Fitting a minibinder to a Sorangium lipoprotein

How can one small protein satisfy a surface that is acidic in one place, greasy beside it and polar further along? That is the problem posed by this site on the type VI lipoprotein IgE-like C-terminal domain-containing protein from Sorangium. A helical stretch presents aspartates, alanines and a methionine, while nearby strands and loops offer tyrosine, serines and arginines.

Target sequence: MKRPALRAVLGVSLGVAVVGCGSAQRQIQLTIRPSTDMNESRSCYVLARAIDDKAFATESYDDVAAKAMAPDESVLSSIAVLPGVEQKVTLPVPEKGRIAVYALYRQPADDSWRLLLLATPPEKMELRLMRARMCWASEDRSRGAAGACGTGGEGRR

Starting binder, 81 residues: MNRYERILSKLPREKVEEFLKVYQEQLELIEKTGLEKKNEKYLPYFVEIHNWVEPDSDPGYPSIDEVKKAIKIVKDFLEKQ

A model of the two together, with the target as the first chain:
Amino acid sequence: MKRPALRAVLGVSLGVAVVGCGSAQRQIQLTIRPSTDMNESRSCYVLARAIDDKAFATESYDDVAAKAMAPDESVLSSIAVLPGVEQKVTLPVPEKGRIAVYALYRQPADDSWRLLLLATPPEKMELRLMRARMCWASEDRSRGAAGACGTGGEGRR
Amino acid sequence: MNRYERILSKLPREKVEEFLKVYQEQLELIEKTGLEKKNEKYLPYFVEIHNWVEPDSDPGYPSIDEVKKAIKIVKDFLEKQ
Repeated sequence: MKRPALRAVLGVSLGVAVVGCGSAQRQIQLTIRPSTDMNESRSCYVLARAIDDKAFATESYDDVAAKAMAPDESVLSSIAVLPGVEQKVTLPVPEKGRIAVYALYRQPADDSWRLLLLATPPEKMELRLMRARMCWASEDRSRGAAGACGTGGEGRR
Repeated sequence: MNRYERILSKLPREKVEEFLKVYQEQLELIEKTGLEKKNEKYLPYFVEIHNWVEPDSDPGYPSIDEVKKAIKIVKDFLEKQ
């Protein structure tokens, strides 16, 4: 499928400039599936940021919560998620750093309120937001991201 | 200092004042109509009340008491700064 026609009108130096594997901005689609008891049945901030591993590891919950209330340049998307209401969000893949996703639960059960995606994330991901924890659904046969839904066994730490 | 106050301390003062204005507008709406009705324009602004302001309430828009509590917390915060 060729798409140079719309671009050629803008005086592109020739149709030969069609680059099949350009560095055009890549995007991913997140599907956010909250349960009806998500966040004790209350709205929850969900934040997506472009950051590096160091910032992800060192920032506190309160630091991130402040960015939900007052977004800075790192914020790719900030939305209020309603219990039981699915949303889809399209995010640009940053050229520098990685996408981090945060669910700012009222009382997070553990560290699963945040997730750092791979530098080359899947084009489509599904996040499940449960009562007090977030996980991503493992519908992709290529496993590997921490925090996949349903990976913990009963009686394990 | 509770978590809400700690989060407020990380915001520019202008942003804290903006949230206060939104809360005051919601309080006026409730008092004028007698109803804790949805105002879809402001729904995203109230997530922090449900998350970080006590007491907890049922889902939806904050009650008049929760809005009043949020206003008091923010006003007290701004006076101390």

All structures and binding changes here come from computation, and none is measured. Each variant mutates the current lead, initially the starting binder, and is compared with it.

The first variant is I7Y/K15W. Binder Ile7, in helix 1, rests on target Asp62, Ala65 and Ala66, while Lys15, in helix 2, lies against target Ala70. The predicted change in binding is a large decrease. No reliable pose emerges. Two bulky rings may be hard to fit against this helix, though neither can be blamed separately.

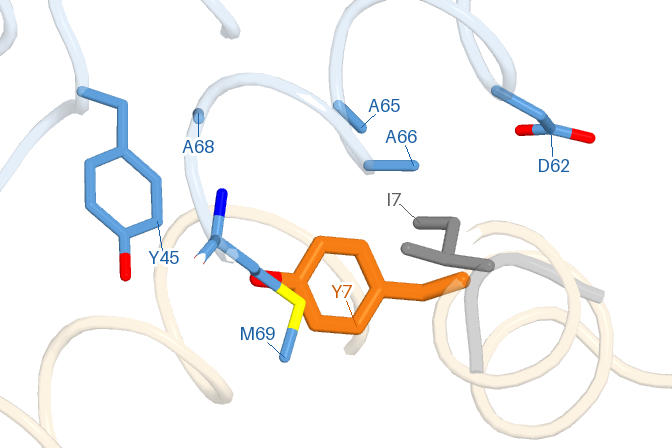
I7Y laid onto the earlier design's pose near target Asp62, Ala65 and Ala66, with the old side chain gray, the new one orange and target residues blue. The close-ups each come from a single predicted structure, whose polar contacts are dashed; the description keeps to bonds found in a majority of the models.

K15R/F19Y changes two helix 2 residues: Lys15, on target Ala70, and Phe19, on target Met69. This variant likely ranks above the current lead as a binder, and replaces it. Both new side chains keep the old packing and hydrogen-bond to the Met69 backbone. Guanidinium and hydroxyl groups can both donate to an exposed carbonyl, which plausibly explains the pair's gain.

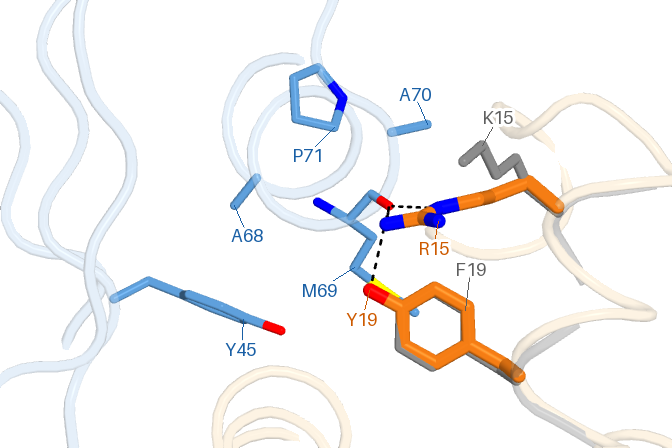
K15R/F19Y near target Met69 and Ala70.

In R3K/P12V, helix 1 loses Arg3, which leans on target Tyr61 and forms a salt bridge with Asp62. Binder Pro12, in a loop, only grazes target Ala70. This form is predicted to grip the target much less tightly. It adopts a different pose, with Val12 on target Tyr45 and Lys3 keeping the salt bridge but not the packing. Lost packing or a loosened loop could be responsible.

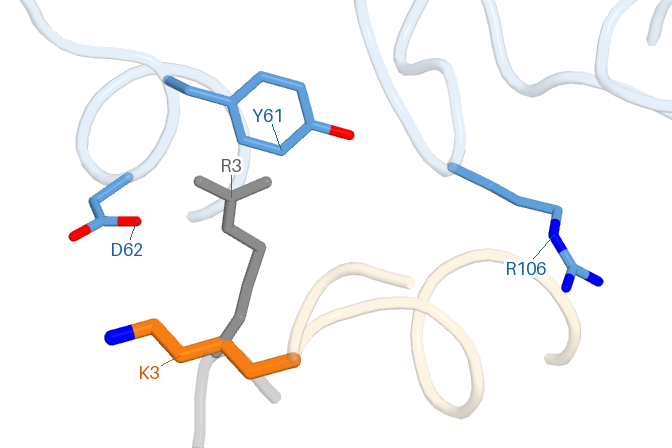
R3K near target Tyr61, Asp62 and Arg106.

I7V/W52Y shrinks Ile7, on the target helix, and Trp52, in helix 3, which contacts target Tyr45, Tyr61, Ala65 and Met69 and hydrogen-bonds to Tyr61. Modelled affinity declines. Val7 keeps isoleucine's partners, but Tyr52 hardly reaches the target, and binder Arg3 loses its salt bridge. The contacts suggest that the smaller ring cannot fill the indole's place.

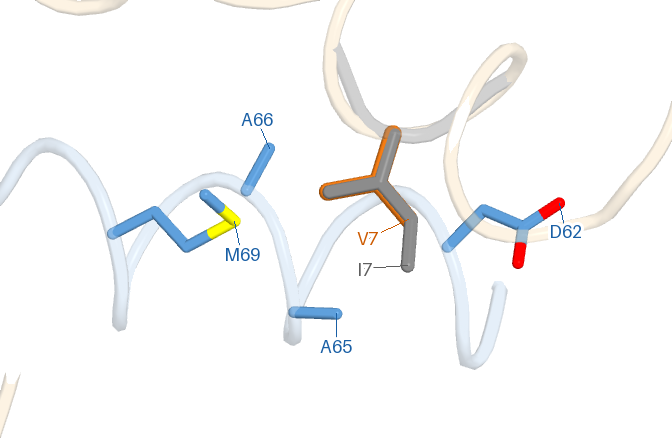
I7V near target Asp62, Ala65 and Ala66.

Y4F/L43E removes the hydroxyl from Tyr4, which sits in helix 1 against target Met69, and charges Leu43, a loop residue that brushes target Ala80 and Leu82. Should the binder carry these mutations, its affinity is expected to rise, so this becomes the current lead. Phe4 still meets Met69, and Glu43 has no lasting partner. The backbone of binder Pro55 gains a hydrogen bond to target Arg106, while that of Pro44 loses one to target Tyr45. These changes do not clearly explain the gain.

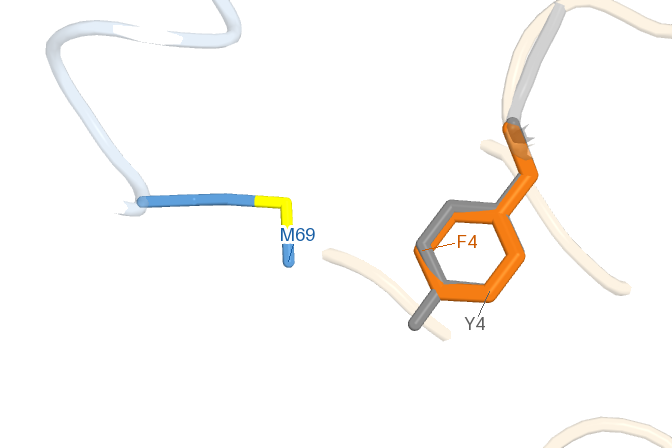
Y4F near target Met69, with the old binder laid onto the new pose.

R3I/Y19R replaces Arg3, the partner of target Tyr61 and Asp62, and Tyr19, which packs and hydrogen-bonds at target Met69. The variant underperforms the current lead in the prediction. Ile3 retains Tyr61 but cannot form a salt bridge. Arg19 reproduces tyrosine's contacts, yet binder Arg15 loses its bond to the Met69 backbone, perhaps because the two arginines compete.

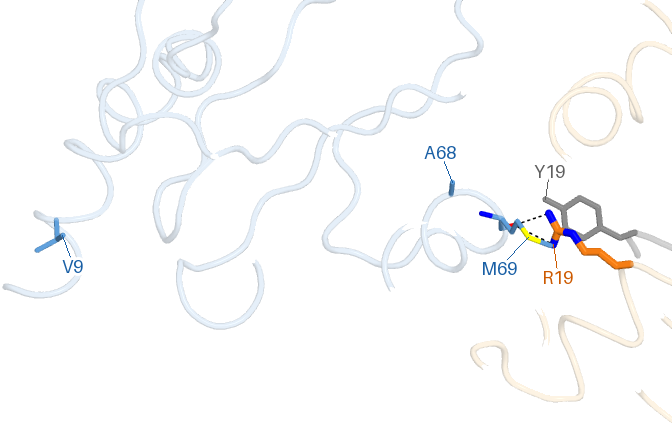
Y19R near target Ala68 and Met69.

V47I/H50E alters helix 3. Val47 covers target Ser43, Cys44 and Tyr45, while His50 lies on target Arg42 and bonds through its backbone to Arg106. The computed change in binding is an increase, making this the current lead. Ile47 trades Cys44 for target Ala80. Glu50 keeps histidine's contacts and adds a hydrogen bond to the target Ser43 backbone, where binder Asn51 also now bonds, giving up target Leu104. Longer nonpolar reach and an acid near arginines may both help.

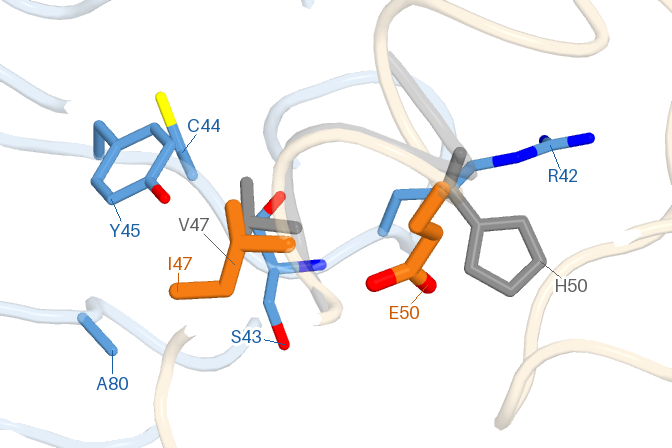
V47I/H50E near target Arg42, Ser43, Tyr45 and Ala80.

F46M/V53L changes two helix 3 residues that have no steady contact with the target. It likely ranks far below the current lead. The new residues also stay clear of the target, but binder Phe4, Arg15 and Tyr19 lose interactions with target Met69 and Ala70. The original pair may support the helix arrangement that holds those side chains in place.

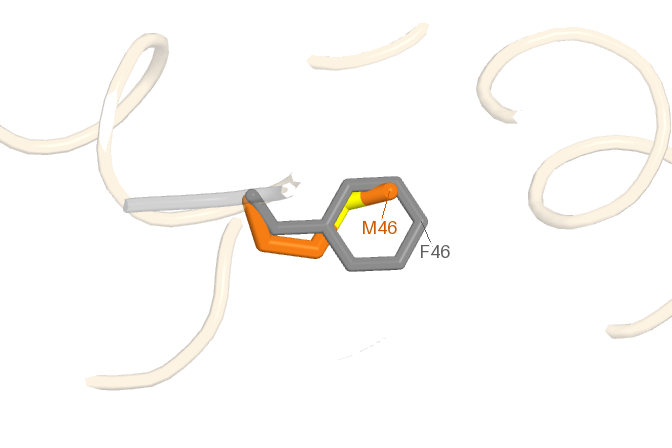
F46M, with no target residue close enough to be drawn.

I7N/E18A puts an amide where Ile7 meets target Asp62, Ala65 and Ala66, and trims Glu18, a helix 2 residue without a regular target partner. This form is predicted to grip far less tightly, and no dependable pose is found. Asparagine would be poorly satisfied against alanine methyl groups, although E18A may contribute.

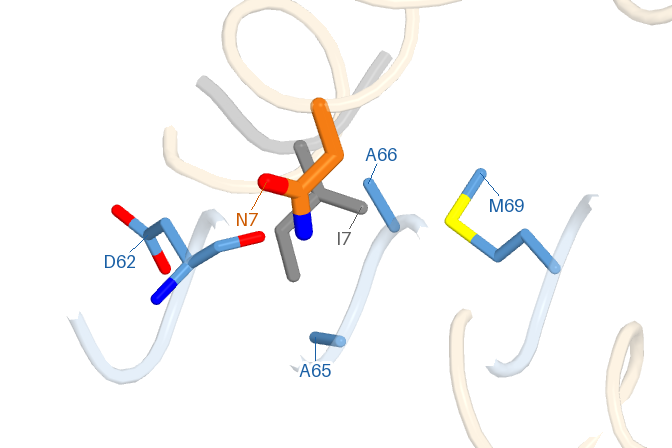
I7N near target Asp62, Ala65 and Ala66.

E48F/P55N replaces Glu48 in helix 3, which hydrogen-bonds to target Tyr45 and touches Met69, and the loop residue Pro55, whose backbone bonds to target Arg106. Predicted affinity holds about steady, and the current lead stays. In a shifted pose, Phe48 lies against target Tyr45, Ala68 and Met69, but binder Ile47 and Trp52 leave Tyr45, and Asn55 makes only glancing contact. New packing seems to offset what is lost.

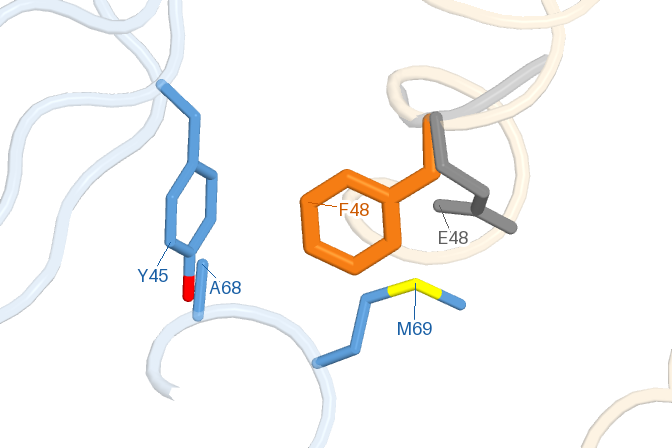
E48F near target Tyr45, Ala68 and Met69.

I7H/E54W introduces rings at Ile7, over the target's alanines, and at Glu54, a loop residue that skims target Arg106. With these mutations, affinity is expected to fall sharply. The pose moves and His7 barely meets the target. Trp54 bonds through its backbone to target Arg42, but binder Arg3, Phe4 and Arg15 lose their packing. As with tyrosine and asparagine, a poor fit at position 7 is plausible but not isolated.

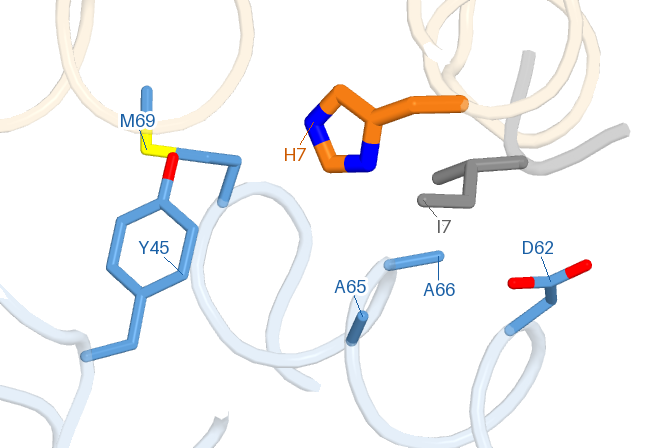
I7H near target Asp62, Ala65, Ala66 and Met69.

R15K/E48P changes Arg15, which contacts target Ala70 and the Met69 backbone, and Glu48, the partner of target Tyr45 and Met69. The variant underperforms the current lead in the model. Lys15 keeps only Ala70, Pro48 scarcely reaches Met69, and the pose shifts. Both hydrogen bonds vanish without the replacement packing that phenylalanine supplied at 48, and proline may also distort helix 3.

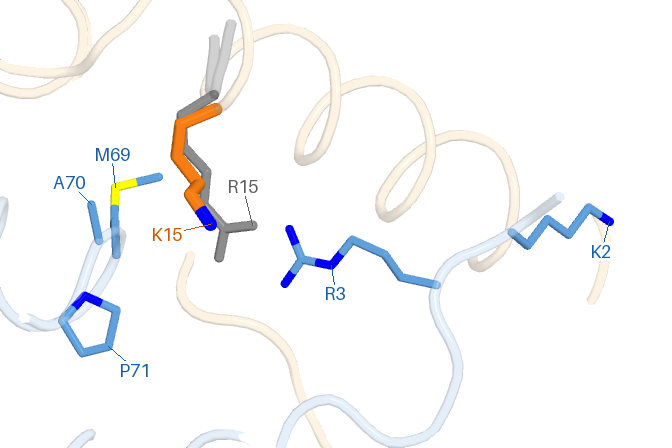
R15K near target Met69, Ala70 and Pro71.

K10R/L11A alters Lys10 in helix 1, which lies along target Asp62, Asp63 and Ala66 with a salt bridge to Asp63, and the loop residue Leu11, on target Ala66 and Met69. The predicted change in binding is a decrease. Arg10 preserves the salt bridge but leaves Ala66, Ala11 hardly touches the target, and the pose slides. Reduced nonpolar cover is a likely cause.

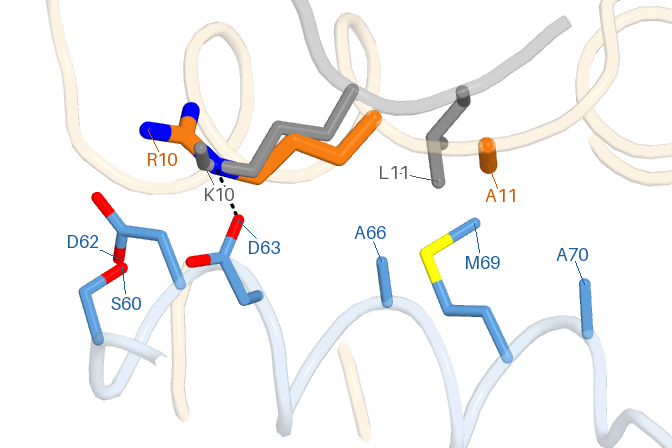
K10R/L11A near target Asp62, Asp63, Ala66 and Met69.

R3E/E18Q reverses the charge of Arg3, beside target Tyr61 and Asp62, and neutralizes the noncontacting Glu18. It likely ranks below the current lead. Glu3 still rests on Tyr61 but brings a negative charge close to Asp62, while Gln18 remains off the interface. Repulsion in place of a salt bridge is the simplest reading.

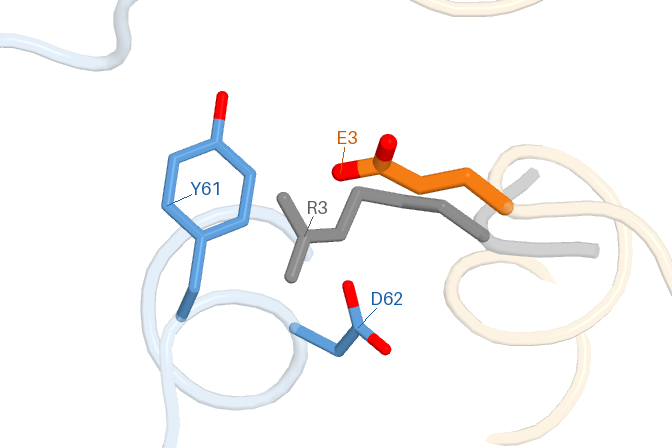
R3E near target Tyr61 and Asp62.

K10N/Y19I replaces Lys10, salt-bridged to target Asp63, and Tyr19, hydrogen-bonded to the target Met69 backbone. This form is modelled to grip much less tightly. Asn10 makes neutral hydrogen bonds to Asp63 and the Asp62 backbone, while Ile19 only packs on Met69. Losing a charge pair and a backbone anchor together probably outweighs the new bonds.

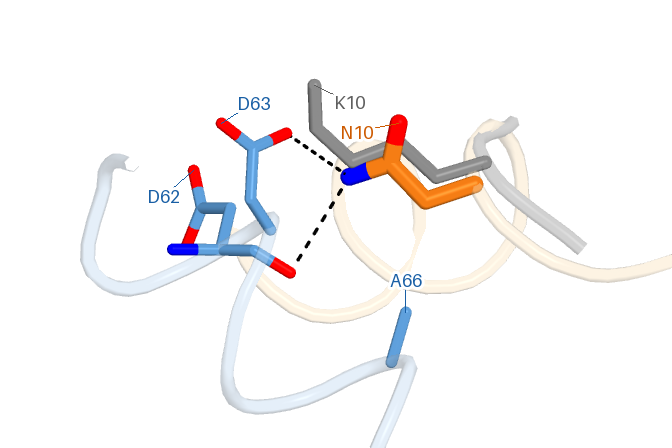
K10N near target Asp62, Asp63 and Ala66.

R6Y/E43V changes Arg6 in helix 1, which forms a salt bridge with target Asp62, and Glu43, which has no steady target contact. Computed affinity declines steeply. Tyr6 merely rests against Asp62, and Val43 finds no partner. The missing salt bridge is a likely cause, but glutamate at 43 arrived in a favorable variant, so its removal may matter too.

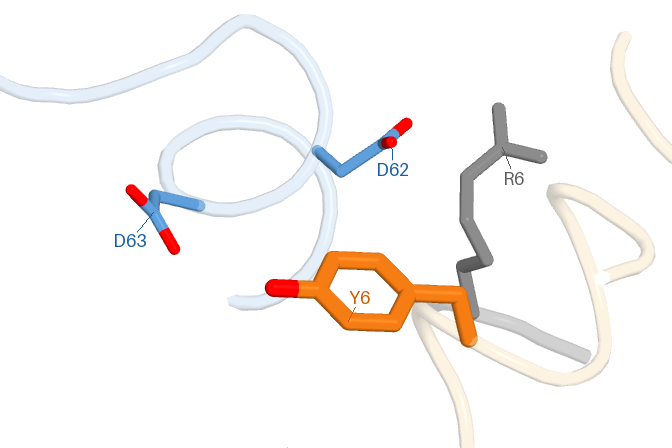
R6Y near target Asp62 and Asp63.

The best design overall carries Y4F/K15R/F19Y/L43E/V47I/H50E. It is predicted to bind far better than the starting binder, with a confidently modelled interface.

Final sequence: MNRFERILSKLPRERVEEYLKVYQEQLELIEKTGLEKKNEKYEPYFIEIENWVEPDSDPGYPSIDEVKKAIKIVKDFLEKQ

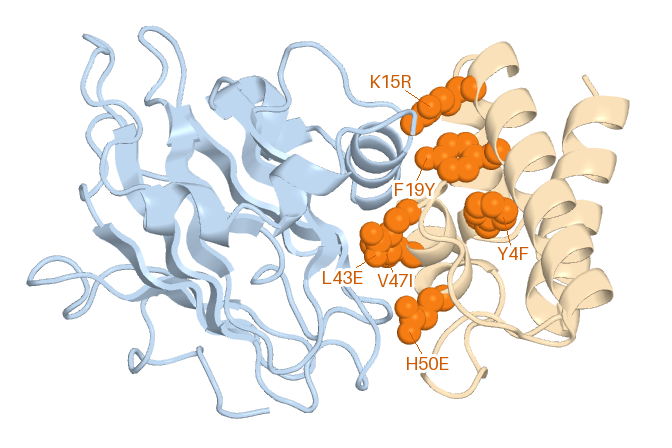
The final complex, with the target pale blue, the binder pale orange and side chains that differ from the start as orange spheres.

Since the mutations came in pairs, the preferences of single positions are inferences. Against target Asp62 and Asp63, the predictions favor positive charges from binder Arg3, Arg6 and Lys10, with Arg3 also covering target Tyr61. Over target Ala65, Ala66 and Met69, they favor nonpolar side chains: isoleucine at 7, leucine at 11, phenylalanine at 4 and the broad indole of Trp52. At the Met69 backbone, they favor donors that also pack, namely binder Arg15 and Tyr19.

Across the target's strands and loops, the predictions favor binder Ile47 on target Tyr45 and Ala80, with Glu50 and Asn51 bonding to the target Ser43 backbone. Binder position 48 appears to accept either a hydrogen-bonding glutamate or a packing phenylalanine. The predictions argue against rings or polar groups at 7, smaller residues at 11 or 52, proline at 48, and removing positive charge opposite the aspartates. They also favor keeping binder Pro12, Phe46 and Val53, which may shape the interface while making little or no contact with the target.